# Fitting a small helical binder to ZapA

The surface we are looking at belongs to ZapA, a bacterial cell division protein. Our binder covered two helices and the loop between them, a site with a hydrophobic centre flanked by charged side chains.

Here is the target: MRSFNLKILGTEVSFKSEADHDTVERAKTLVEERYETLYSPGMPISKEKLLTFLVLGLADDYLQTAEKLQALEERLQRLTMRVEGCTEDPAAPQE

And here is the starting binder: QSFYYRLAEYAERELREVDGEGAEKMAKNLRRLYRLAEEIERAGDEEARSSLARRFRWLYMVIMSYVDDARQ

The predicted pose of the binder on its target:
Amino acid sequence: MRSFNLKILGTEVSFKSEADHDTVERAKTLVEERYETLYSPGMPISKEKLLTFLVLGLADDYLQTAEKLQALEERLQRLTMRVEGCTEDPAAPQE
Amino acid sequence: QSFYYRLAEYAERELREVDGEGAEKMAKNLRRLYRLAEEIERAGDEEARSSLARRFRWLYMVIMSYVDDARQ
């Protein structure tokens, strides 16, 4: 269990986590990079609203990645069942 | 003209209509939107195209959210 104290997008947060320091730092960098892709100096949009779109964009990426992962897992299960269904081994039929 | 390029033109026109200085204040966002439209057109594979289209959509919605608010 590690303690973290971060400043991210102008907000200080403190928390405890089992994540390593590098994992937390990469997450912070990702968030800040995504914010910069939406932000322009002097834009007439509130920070609160811009953060809402940032969160929605990250959630969208998560859901898409989760769907892709599930599809890959299903494909692997089908391949595994085909291998296990191929049970004839002329060299060693023990059971 | 591609579909995404026409969306970028629509967003720019709407932004200029509701806030005469809005397009200037969001010039970086508009340039990025047009660049994404070009990158989508040139994408060589479906994964790259899908990723670029998602980035375009979120930026487009940021701009259009402001447009909608300004009309109220």

The binder's second helix lay along target loop residues 39 to 45. Its third helix set W58 and V62 around the target's F53, with salt bridges to either side. Every structure and every shift in binding came from computation, not experiment. Each mutant was made from the running best and compared with it, and "position" always refers to the binder.

## Mutant 1

We begin with K to M at position 25, K to N at 28 and W to F at 58, together expected to reduce affinity sharply. No reliable complex emerged. Binder W58 had covered target F53, L56 and G57 and hydrogen-bonded to D60. Phenylalanine cannot donate that bond, which may have contributed.

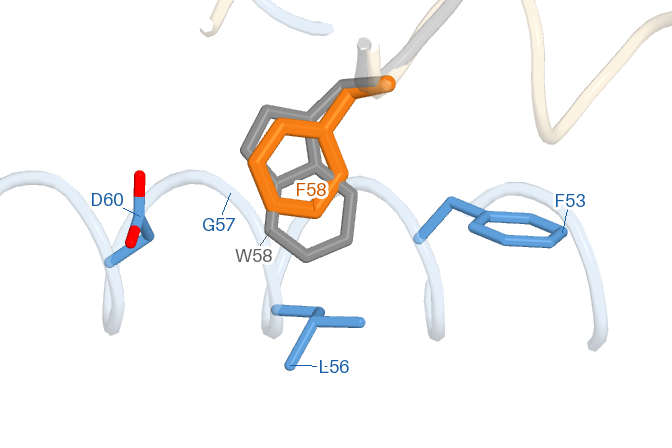
W to F at 58 beside target F53, L56, G57 and D60, with the old side chain gray, the new orange and the target blue. In every panel, a dashed line is a polar contact in that particular model; the description keeps to bonds found in a majority of the models.

## Mutant 2

Pairing E to R at position 39 with Y to G at 66 was expected to reduce affinity. Position 39 made no lasting contact either way. The likelier cause was glycine, which removed most packing against target P44 and I45 and tends to loosen helices.

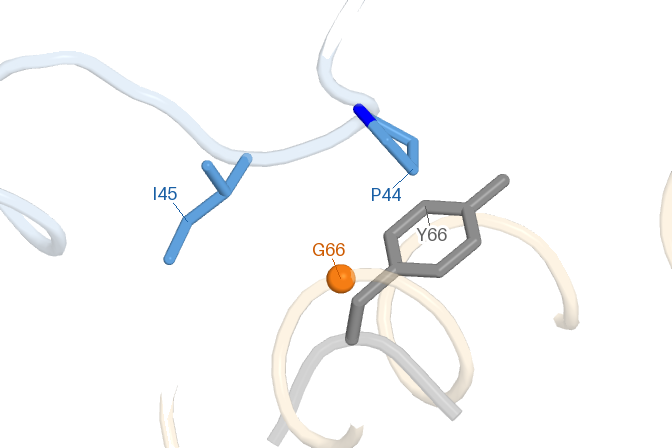
Y to G at 66, near target P44 and I45.

## Mutant 3

With K to V at position 28, R to Q at 54 and D to W at 69, expected affinity fell steeply. The binder could not be placed with confidence, perhaps because it lacked the charges that had paired with target D61 and K49.

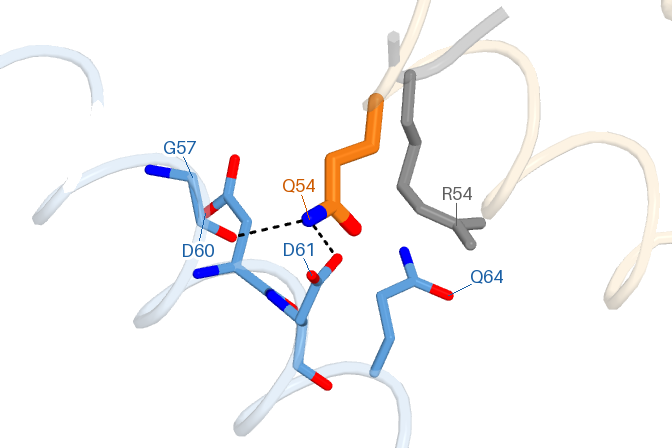
R to Q at 54, facing target D60, D61 and Q64.

## Mutant 4

Next, R to N at position 32 and Y to L at 66 were expected to leave affinity about unchanged. Asparagine only grazed target T37, where arginine had packed. Leucine kept the contacts with target P44 and I45, suggesting that hydrophobic bulk could serve without an aromatic ring.

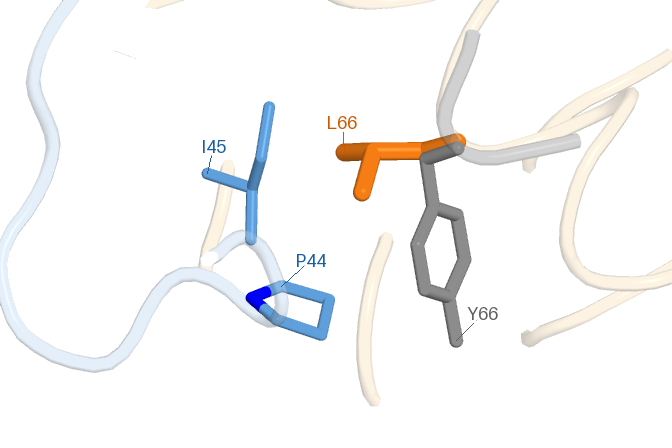
Y to L at 66, beside target P44 and I45.

## Mutant 5

Three mutations, K to A at position 25, M to Y at 26 and E to D at 47, were expected to enhance affinity, and became part of the running best. The alanine's backbone hydrogen-bonded to target S40, where lysine had only brushed the loop. Tyrosine rested on target M43 and P44, and aspartate kept the salt bridge to K68. A closer fit to the loop may have helped, although packing on target I45 was lost.

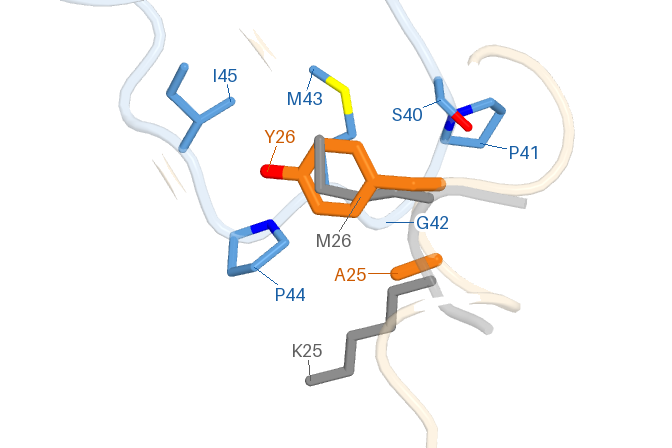
M to Y at 26 and K to A at 25, along target residues S40 to I45.

## Mutant 6

What about K to R at position 28, R to Y at 32, R to I at 55 and V to A at 62? They were expected to reduce affinity greatly, and left the binding mode uncertain. Valine had nestled among target L38, L50 and F53, so alanine possibly underfilled that patch.

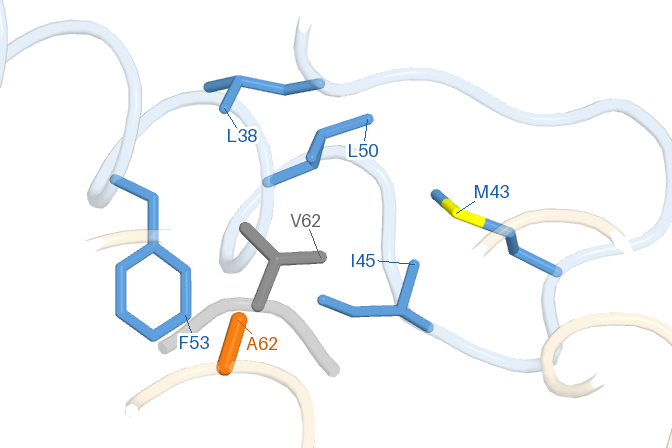
V to A at 62, overlaid on the earlier pose, among target L38, L50 and F53.

## Mutant 7

For R to F at position 55 and D to F at 69, the expectation was much reduced affinity. No dependable structure resulted. Removing a positive charge near target R34 might sound helpful, but the acid that paired with target K49 went too.

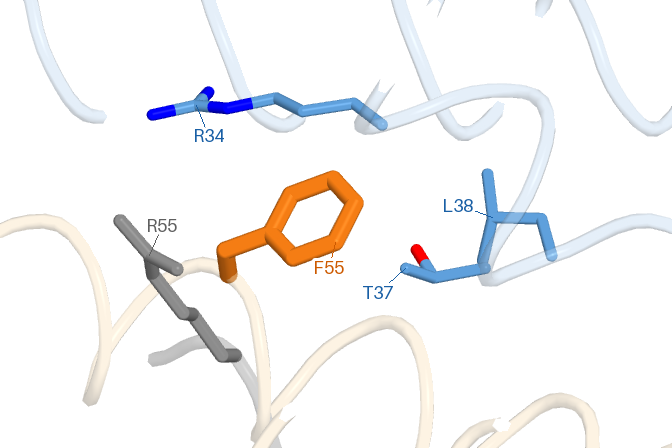
R to F at 55, near target R34, T37 and L38.

## Mutant 8

Combining K to I at position 28, R to Y at 54 and Y to N at 66 was expected to reduce affinity severely. The new contacts were unresolved. The old residues had supplied salt bridges to target E36 and D61 and packing on P44, roles their replacements seemed poorly suited to fill.

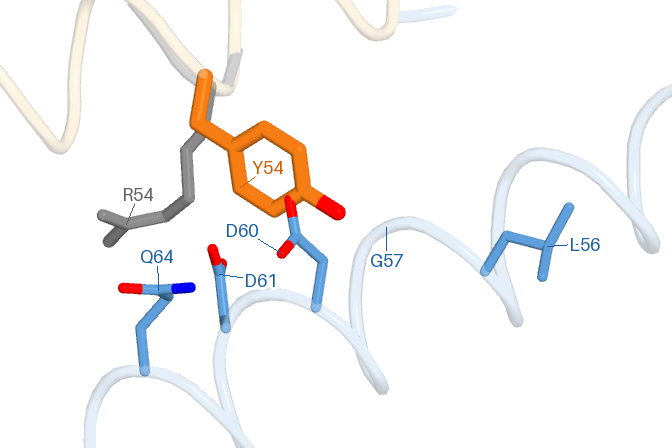
R to Y at 54, superimposed on the earlier pose, near target D60, D61 and Q64.

## Mutant 9

Here, R to Q at position 54 and R to L at 57 brought a large expected reduction in affinity, with no trustworthy docking. The arginines had paired with target D61 and D60, respectively. Since nothing else was mutated, this suggested that the acidic patch favored positive partners.

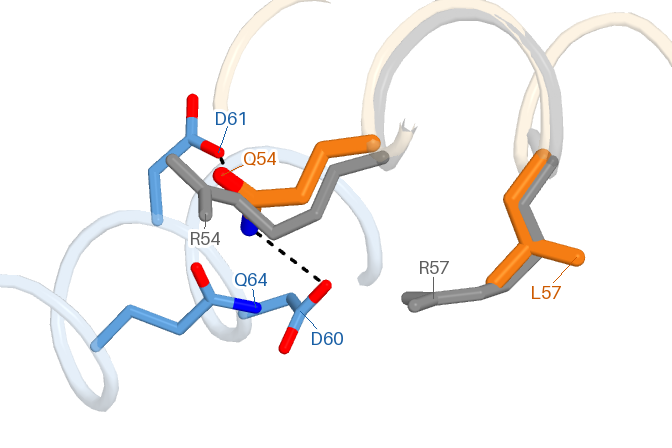
R to Q at 54 and R to L at 57, opposite target D60, D61 and Q64.

## Mutant 10

Then came Y to F at position 26 and D to E at 69, which were expected to enhance affinity. Phenylalanine added target I45 to its contacts with M43 and P44, and binder Y66 regained I45 too. Glutamate kept the salt bridge to target K49. The extra packing perhaps outweighed losses elsewhere, including binder R57's bridge to target D60. This became the running best.

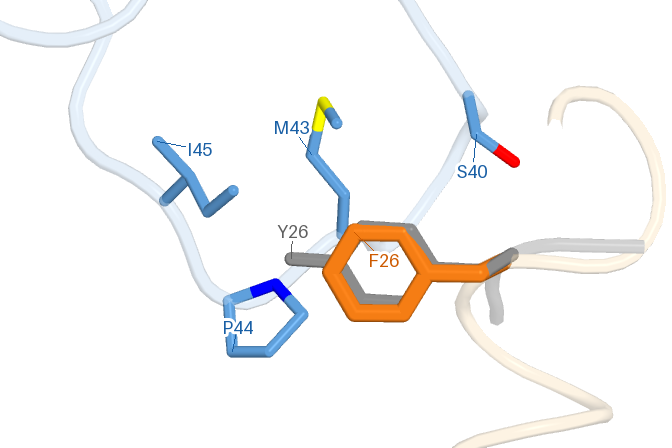
Y to F at 26, beside target M43, P44 and I45.

## Mutant 11

Together, N to A at position 29, R to A at 32, R to K at 54 and L to F at 59 were expected to reduce affinity substantially. Lysine still formed salt bridges, and phenylalanine still lay against target L38. The alanines, however, gave up hydrogen bonds to the target backbone from E36 to L38, a plausible source of the loss.

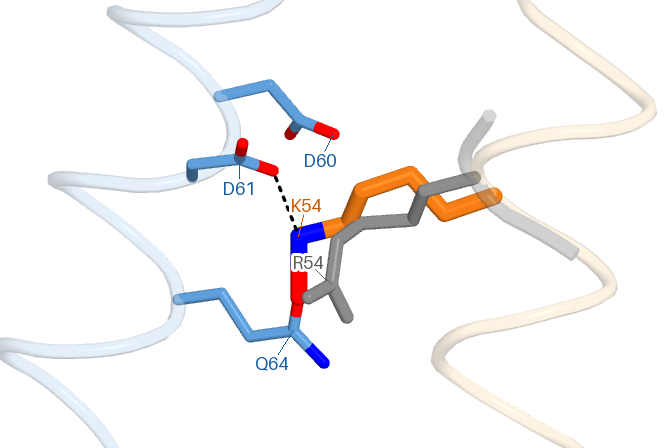
R to K at 54, facing target D60, D61 and Q64.

## Mutant 12

After F to Y at position 26 and L to A at 59, expected affinity was far lower. Tyrosine lost target I45, and alanine scarcely reached target L38, which leucine had covered. Because an earlier running best carried this tyrosine, suspicion fell more on the alanine, though it was never tested alone.

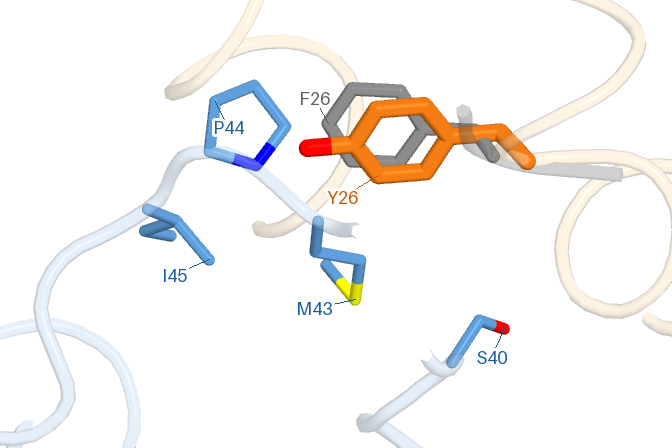
F to Y at 26, near target M43, P44 and I45.

## Mutant 13

The pair F to L at position 26 and E to Q at 69 was expected to reduce affinity. Leucine fell short of target I45, while glutamine replaced the salt bridge to target K49 with a hydrogen bond. Either could have mattered.

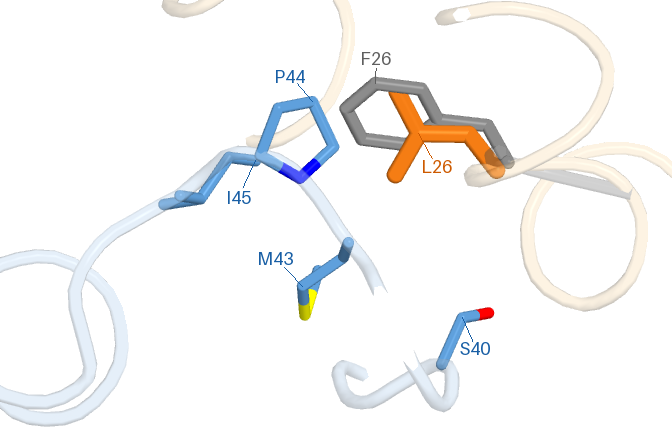
F to L at 26, alongside target M43, P44 and I45.

## Mutant 14

Now consider F to Y at position 26, N to P at 29, M to A at 61 and S to D at 65. These were expected to enhance affinity, and gave a new running best. Aspartate turned a hydrogen bond with target K49 into a salt bridge, giving that lysine a second acidic partner and possibly explaining the gain. Proline, usually awkward in a helix, traded a hydrogen bond to the target's L38 backbone for packing on S40. Alanine still touched target F53, while tyrosine again gave up I45.

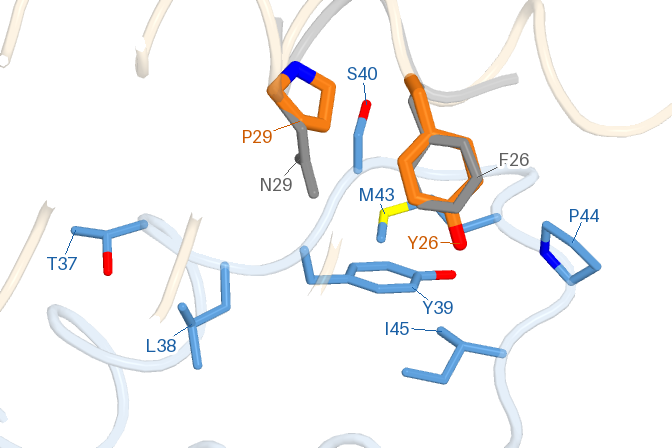
F to Y at 26 and N to P at 29, near target L38, S40, M43 and P44.

## Mutant 15

Changing P to V at position 29, R to Q at 32 and V to Y at 62 was expected to reduce affinity markedly. Tyrosine actually touched more of the target, adding M43 and I45, so its contacts did not explain the result. Its bulk may have shifted the helix, since salt bridges to target D60 and K68 disappeared.

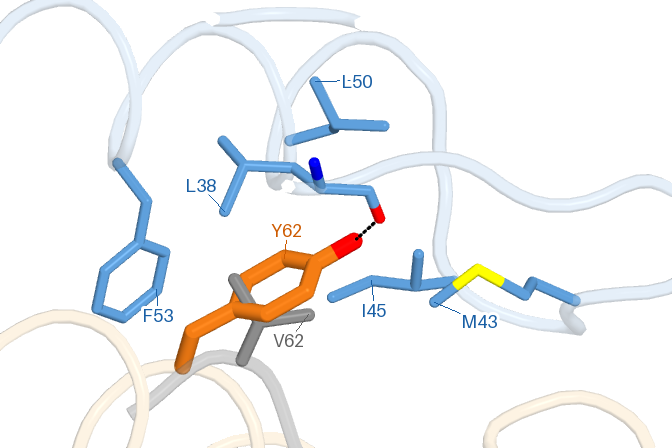
V to Y at 62, among target L38, M43, I45, L50 and F53.

## Mutant 16

With Y to R at position 26, R to E at 55, A to L at 61 and E to Q at 69, a large reduction in affinity was expected. Arginine reached target G42 but abandoned P44, and glutamate formed no bridge to target R34. Leucine and glutamine only skimmed target F53 and K49, respectively. Several losses probably added up.

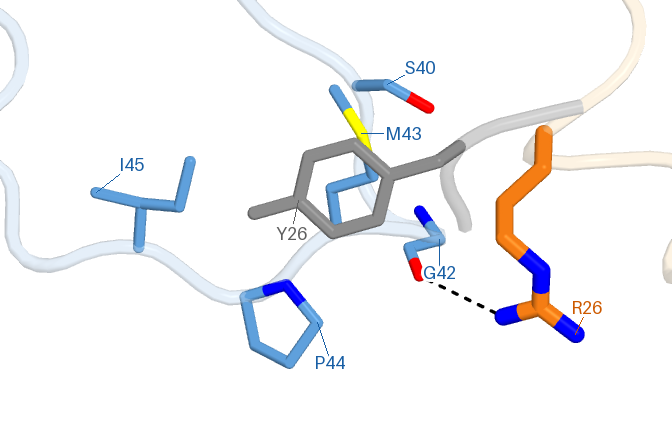
Y to R at 26, beside target G42, M43 and P44.

## What ZapA asked of a binder

The best design overall was mutant 14, with predicted affinity far above the start. It carried A25, Y26, P29, D47, A61, D65 and E69.

Here is its sequence: QSFYYRLAEYAERELREVDGEGAEAYAKPLRRLYRLAEEIERAGDEDARSSLARRFRWLYAVIMDYVDEARQ

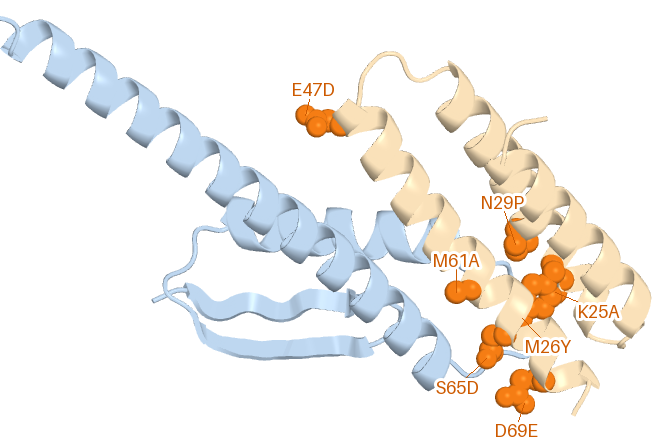
The final complex, with ZapA pale blue, the binder pale orange and side chains differing from the start as orange spheres.

Mutations always came in groups, so our lessons are inferences. At the centre, the predictions favored keeping binder W58, L59 and V62 over the patch formed by target L38, L50 and F53. Along the loop, they favored a small residue at position 25, an aromatic at 26, and tyrosine or leucine at 66. Around the edges, they favored complementary charges: arginines at 54 and 57 for target D61 and D60, an acid at 47 for target K68, and acids at 65 and 69 for target K49.

The combinations to avoid, by these predictions, were those that neutralized position 69, replaced binder K28 or R54, or resized the central residues at 58, 59 and 62.